The target is a GntR family transcriptional regulator from Thermotogota.

Target sequence: MWFGIDFHSSKPIYEQIKEKIKLLILSGKLREGDFVPSIRSLAENLEVNLNTVARAYRELVQEGVLEVKRGEGYIVSKVNMEKLQTQLEEKLRKVLEDCKKAGIPLERVLKLSKEVFGGDE

Starting binder sequence: DYDYYYYLFGDEYADYYAYYLARAIDDIFGLEDDGDDDYNEKFDEKFRSLLRIGPDEFRAKFVAAVDAGSTTAESYEAVRAVLLDILAAQ

Here is the predicted structure of the unmutated complex.
């Protein structure tokens, strides 16, 4: 229900959980004060180790994305949306720098971008 | 077969205490750069070593430390100190 995990990815699962939660916040599907699932509930839903979810949640608290509430669980904090967007833009910049080093033409990057944002065109 | 956080702290408060436990174990043992499997294995090993004093005694010391702080920072420092004391007695 919440999101899926790619078990075949080289990206650690705890990082995938963090990124998926940040995307739900950026898209407005999770908002300040919303509860995220308990560690047990999410671990069961995703079929992952409890410690993996606990790690992801702890790191999100340290980043100011989540808060932990005694007796209630984890909630979305008052998040600096510009900071989250900048983090995502920086990932894109690094990928684009690698594309440039690899000799991928700008025309090809633009074509791919149009496909992702606009579908087959 | 059972979730140590929920066995140790109960359903209602487990997520709350899990935050402090995970933060302290990560910080004390430096687990932050490990992938999932290595992290989880090391975490379980360190957690089990802390439980050698007995799960009831561990819970009592741990919960008292968390609850003694007026702020998250105070609770964390108290927890860190308790865990280091438990480890030093090993």

Every structure here is computed, as is every verdict on whether an edit strengthens, weakens or preserves binding; nothing is measured.

## Step 1: D36L

The starting design is the current lead. Its D36, in helix 3, rests against target P12 and I13 and hydrogen-bonds to the backbone of target I13 and Y14. After D36L, does the binder hold the target more or less avidly?

Prediction: Far less avidly, it seems, and the lead stays. L36 makes no lasting target contact. Aspartate probably suits the exposed backbone NH groups where a target helix begins, and a leucine side chain cannot accept their hydrogen bonds.

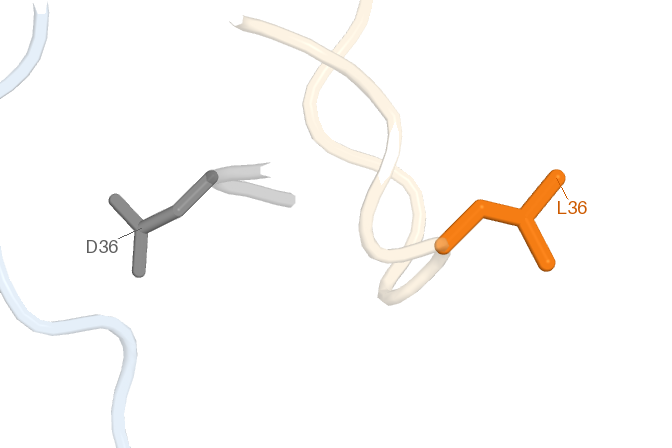
D36L, with the old binder laid onto the new pose, the old side chain gray and the new one orange; target residues, blue in these close-ups, are too distant to appear. Here and below, any dashes link polar atoms that lie close in one sampled model; the text counts only contacts that most of the models share.

## Step 2: D15Q and N40L

Binder D15, in helix 2, touches target S38, I39 and Y74. It hydrogen-bonds to the I39 backbone and, through its own backbone, to Y74. Binder N40, in helix 3, touches target N49 and N51 and hydrogen-bonds to T52. How do D15Q and N40L alter the interaction?

Prediction: It is greatly diminished, and both edits are dropped. The variant cannot be placed reliably on the target. Glutamine is longer than aspartate and uncharged, while leucine lacks asparagine's polar amide, so either edit could be responsible.

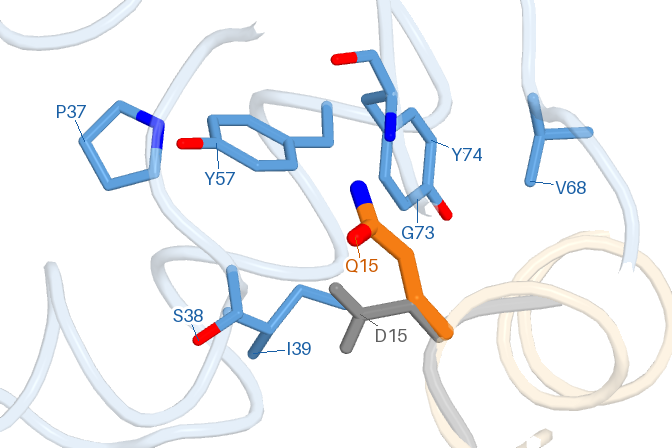
D15Q, with the variant laid onto the earlier pose, near target S38, I39, G73 and Y74.

## Step 3: V63I

Binder V63, in helix 4, has no persistent contact with the target. What happens to binding in the V63I variant?

Prediction: It likely stays put, and the lead keeps valine. I63 makes no regular target contact either, so its extra methylene presumably has little to offer the interface.

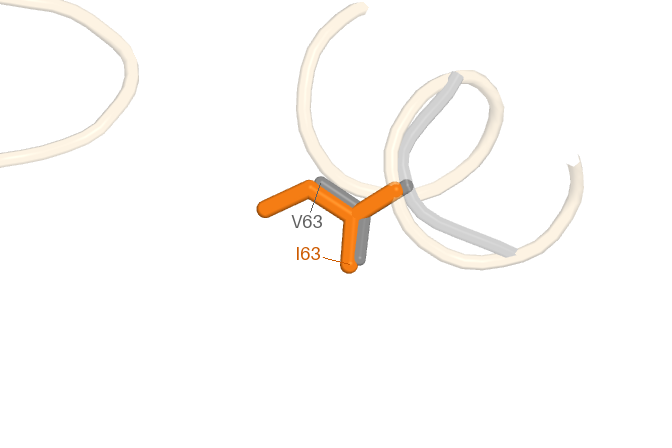
V63I, with no target residue near enough to draw.

## Step 4: D15A

Binder D15, which fits against target S38, I39 and Y74, now changes alone. Is D15A harmful or helpful to the complex?

Prediction: Very harmful in the model, so D15 stays. No dependable binding position emerges. Alanine removes the carboxylate that meets the backbone of target I39, at the start of a helix, which suggests that this bond helps anchor the binder.

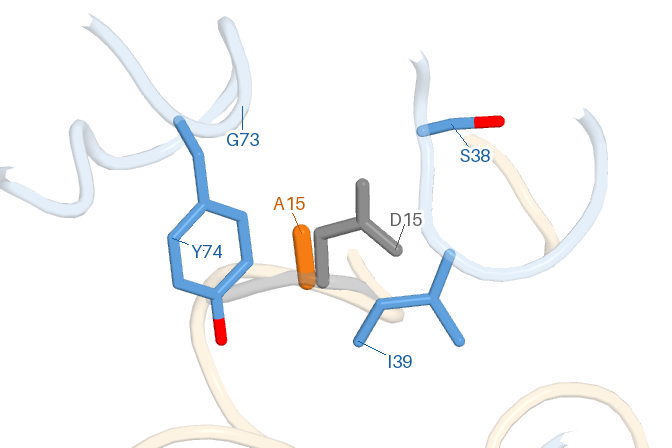
D15A, with the variant laid onto the earlier pose, beside target S38, I39, G73 and Y74.

## Step 5: D26A

Binder D26, in helix 2, lies against target R58 and forms a salt bridge with it. Can you tell whether D26A damages the interface?

Prediction: No, it likely benefits binding, and the variant becomes the current lead. A26 only grazes R58. Elsewhere, binder Y16 gains contact with target K69, while binder E12 leaves target G71. The salt bridge may not repay the cost of stripping water from a carboxylate here, or a smaller residue may let the helix settle better.

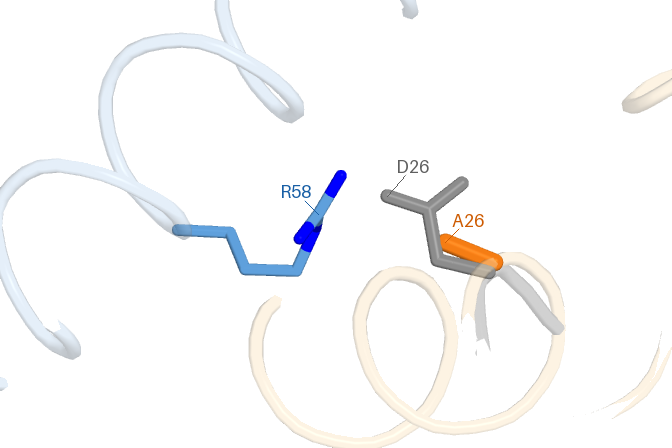
D26A beside target R58.

## Step 6: R23D

In the current lead, R23 of helix 2 lies along target R58 and Q62. After R23D, does the binder bind more or less avidly?

Prediction: Much less avidly, it seems, so R23 stays. D23 touches R58 and forms a salt bridge with it, but no longer reaches Q62. Binder Y16 also loses target K69, and binder Y39 loses a hydrogen bond to target R58. Arginine's long reach apparently matters more here than pairing opposite charges.

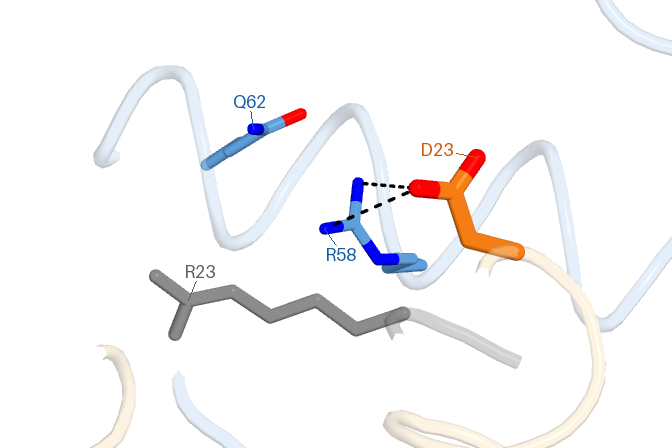
R23D with target R58 and Q62.

## Step 7: Y16L and A26M

Both positions are in binder helix 2. Y16 covers target V68, K69 and R70, while A26 just brushes target R58. How do Y16L and A26M change the interaction?

Prediction: It is sharply diminished, and neither edit is kept. The modelled complex has no trustworthy arrangement. Leucine may cover less surface than the aromatic ring, or methionine may crowd R58; the pair cannot separate these explanations.

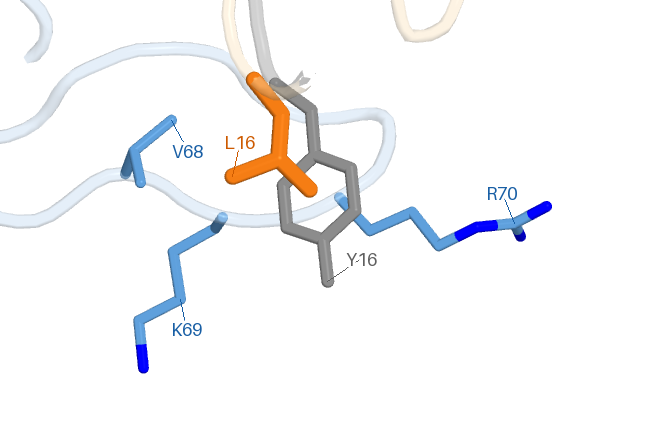
Y16L, with the variant laid onto the earlier pose, next to target V68, K69 and R70.

## Step 8: Y13D

Binder Y13, at the start of helix 2, leans on R70 and G71 in a target loop. What happens to binding in the Y13D variant?

Prediction: It likely goes up, and Y13D joins D26A in the current lead. D13 trades the ring's contacts for a salt bridge with R70. This loop arginine seems better served at position 13 by an opposite charge than by an aromatic surface.

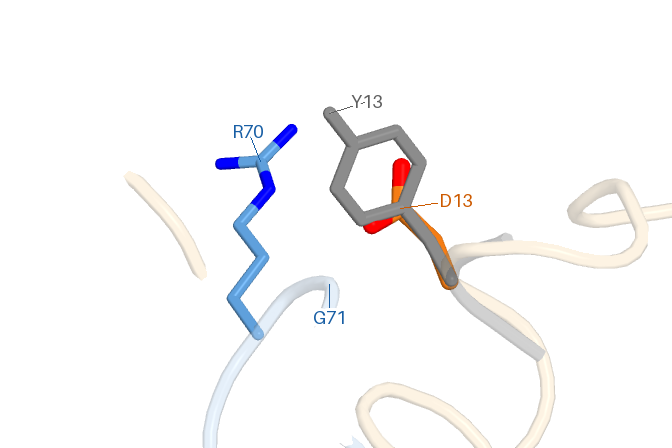
Y13D with target R70 and G71.

## Step 9: A26E

Binder A26 still sits at the fringe of target R58. Is A26E harmful or helpful to the complex?

Prediction: Strongly harmful, by the computation, so alanine stays. E26 forms a salt bridge with R58, as the original aspartate does. Both acids make this pairing and both fare worse than alanine, suggesting that the spot tolerates their charge or bulk poorly.

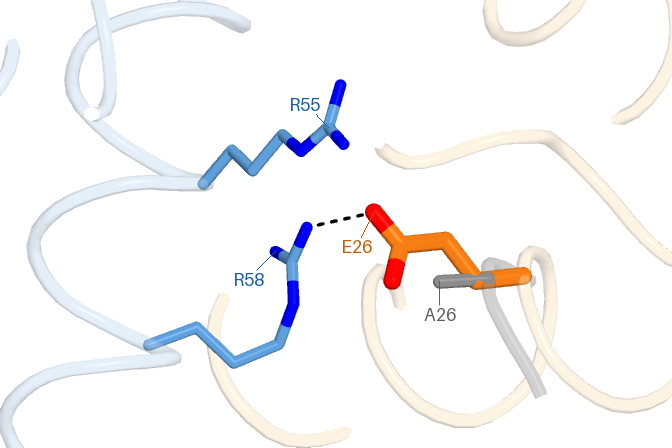
A26E with target R55 and R58.

## Step 10: V63I

Binder V63 remains clear of the target in helix 4, now in a lead carrying Y13D and D26A. Would V63I damage this interface?

Prediction: No, binding likely holds, though without a gain the edit is set aside. I63 again has no sustained target contact, which probably explains the indifference to this conservative swap.

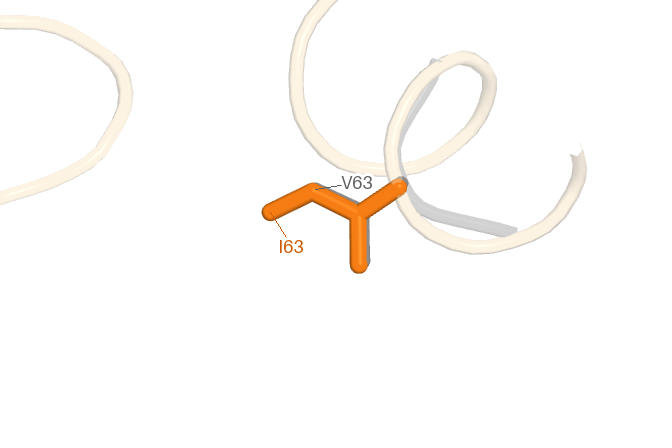
V63I, with no target residue within drawing range.

## Step 11: D11N and L31F

Both residues lie in binder loops. D11 forms a salt bridge with target R40, and L31 skims target R55. After D11N and L31F, is binding more or less avid?

Prediction: Less avid, it seems, and the lead is unchanged. N11 retains only a faint contact with R40, and F31 skims R55 much as leucine does. The lost charge pair is a plausible cause, but neither edit is tested alone.

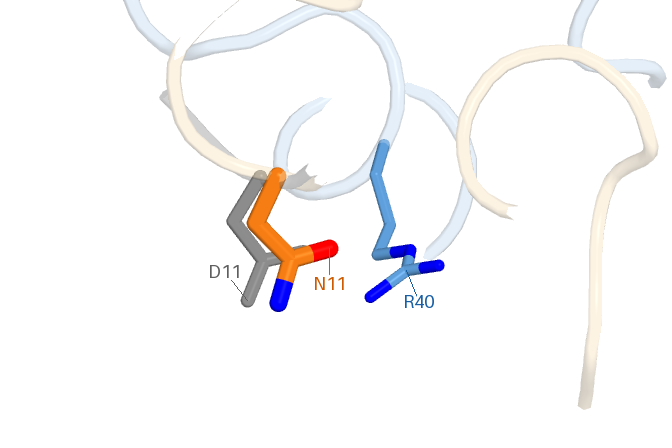
D11N beside target R40.

## Step 12: D67E

Binder D67, in helix 4, forms a salt bridge with target R70. How does D67E alter the interaction?

Prediction: It leaves the interaction essentially unaltered, and D67 stays. E67 keeps the salt bridge. The flexible arginine can presumably meet a carboxylate on either length of side chain.

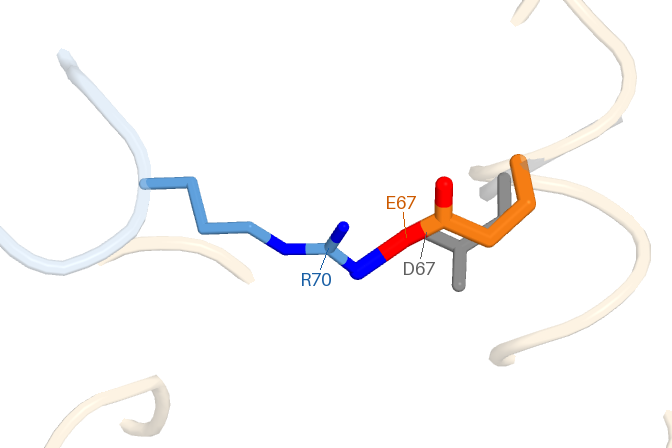
D67E beside target R70.

## Step 13: N40Y

In the current lead, N40 of helix 3 touches target N49 and hydrogen-bonds to target T52. What happens to binding in the N40Y variant?

Prediction: It likely falls steeply, so asparagine stays. The binder's position on the target becomes uncertain. This polar patch probably needs a compact hydrogen-bonding partner, which neither tyrosine nor the leucine of step 2 supplies.

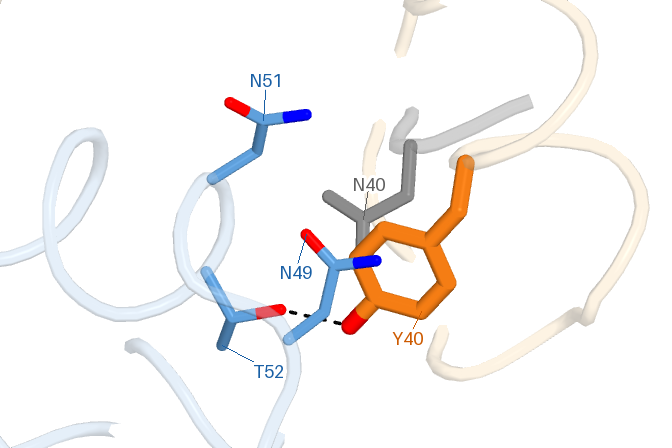
N40Y with target N49, N51 and T52.

## Step 14: Y5F and D67K

Binder Y5, in helix 1, contacts target L50 and hydrogen-bonds to target N51, while binder D67 pairs with target R70. Are Y5F and D67K together harmful or helpful?

Prediction: Very harmful in the model, and both are discarded. No convincing docked arrangement is found. Phenylalanine lacks the hydroxyl for bonding to N51, and lysine would put a positive charge near R70. Either or both could account for the loss.

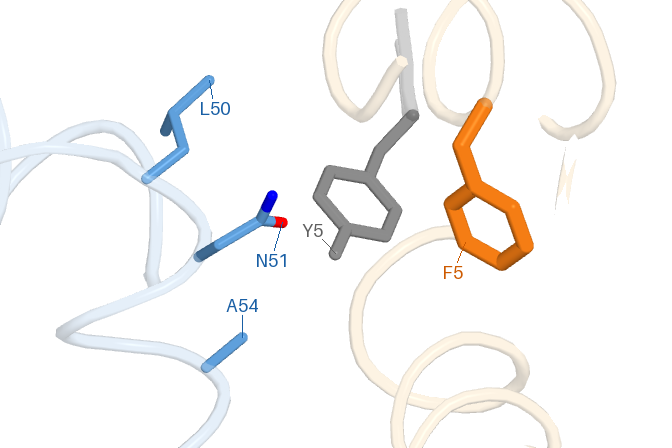
Y5F with target L50, N51 and A54.

## Step 15: Y6V and D67W

Binder Y6, in helix 1, lies against target R40, and binder D67 has its salt bridge to target R70. Can you tell whether Y6V and D67W damage the interface?

Prediction: Yes, binding likely suffers badly, and the lead stands. V6 hardly reaches R40, and W67 rests on R70 without a charge pair. Binder D3 also loses its salt bridge to target R40, though binder N40 gains contact with target N51. A looser hold on both arginines may explain the result, with each edit's share unknown.

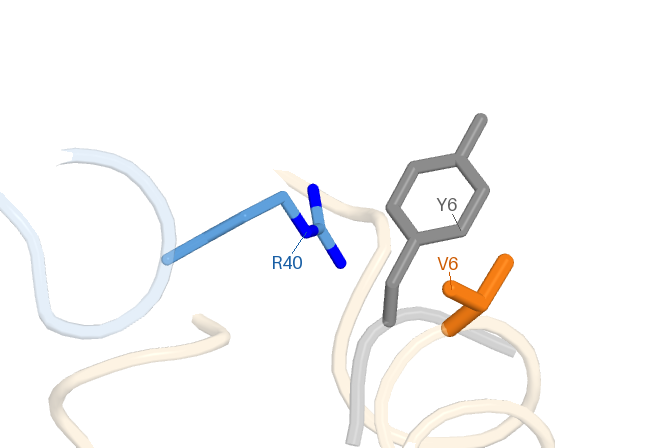
Y6V beside target R40.

## Step 16: D3G and E32R

These are both binder loop positions. D3 forms a salt bridge with target R40. E32 makes a backbone hydrogen bond to target R55 and a salt bridge with R58, but lies near the like-charged target E59. After D3G and E32R, does the binder bind more or less avidly?

Prediction: Less avidly, it seems, so neither is kept. G3 only brushes target L50, R32 retains just the backbone bond to R55, and binder N40 picks up target N51. Losing the salt bridges may outweigh any relief of repulsion from E59, though the edits cannot be judged separately.

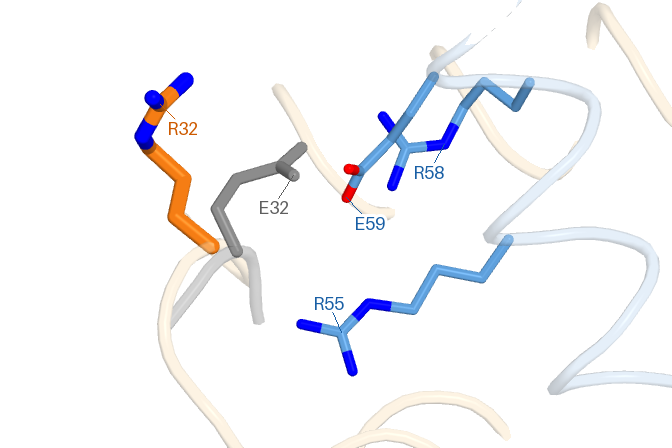
E32R with target R55, R58 and E59.

## Step 17: D15S

Binder D15 still nestles against target S38, I39 and Y74, hydrogen-bonded to the I39 backbone. How does D15S alter the interaction?

Prediction: It is greatly diminished, and D15 stays. S15 keeps its contact and backbone hydrogen bond with Y74 but loses S38 and I39, while binder Y16 loses target K69. Taken with the alanine and glutamine variants, this suggests that the site needs aspartate's particular reach and charge.

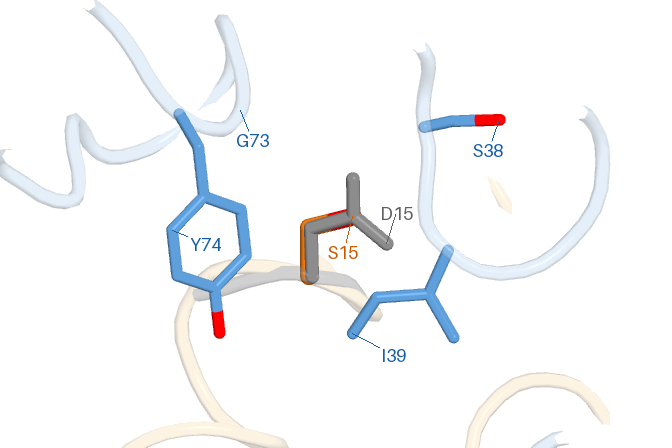
D15S with target S38, I39, G73 and Y74.

## Step 18: A22Q and D34L

Binder A22, in helix 2, makes only glancing contact with target R58. Binder D34, in a loop, hydrogen-bonds through its backbone to target R55. What happens to binding with A22Q and D34L?

Prediction: It likely goes up, and both edits enter the current lead. Q22 hydrogen-bonds to target N51 and lies against A54 and R58, while L34 preserves the backbone bond to R55. Glutamine may fill space that alanine leaves open, but the gain belongs to the pair, since neither is tried alone.

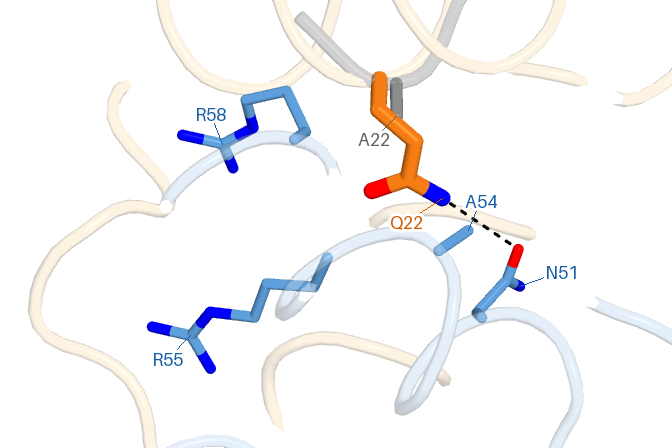
A22Q with target N51, A54, R55 and R58.

## What this target wants

The best design carries Y13D, A22Q, D26A and D34L. It is predicted to bind far better than the start, with a confidently modelled interface.

Final binder sequence: DYDYYYYLFGDEDADYYAYYLQRAIADIFGLEDLGDDDYNEKFDEKFRSLLRIGPDEFRAKFVAAVDAGSTTAESYEAVRAVLLDILAAQ

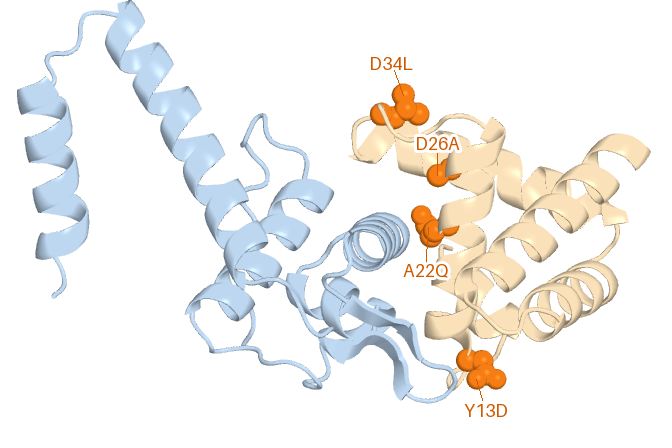
The whole final complex, with the target pale blue, the binder pale orange and side chains that differ from the start as orange spheres.

The predictions favor short polar anchors: binder D15 at the backbone of target I39, D36 at the backbone of target I13 and Y14, and N40 at target T52. Every variant that replaces one of them is predicted to bind far worse.

Around target R70, they favor aspartate at binder position 13 and accept either acid at 67. Binder D3 and D11 pair with target R40, and the tyrosines at 5, 6 and 16 add surface contact. These five appear worth keeping, though each is changed only alongside another edit. Binder Y19, against target R58, V61 and V68, is untested.

Near target R58, the predictions favor the long R23, the small A26, and Q22 introduced together with L34. They argue against acids at binder positions 23 and 26, even though these form salt bridges: an opposite charge alone does not make a side chain fit.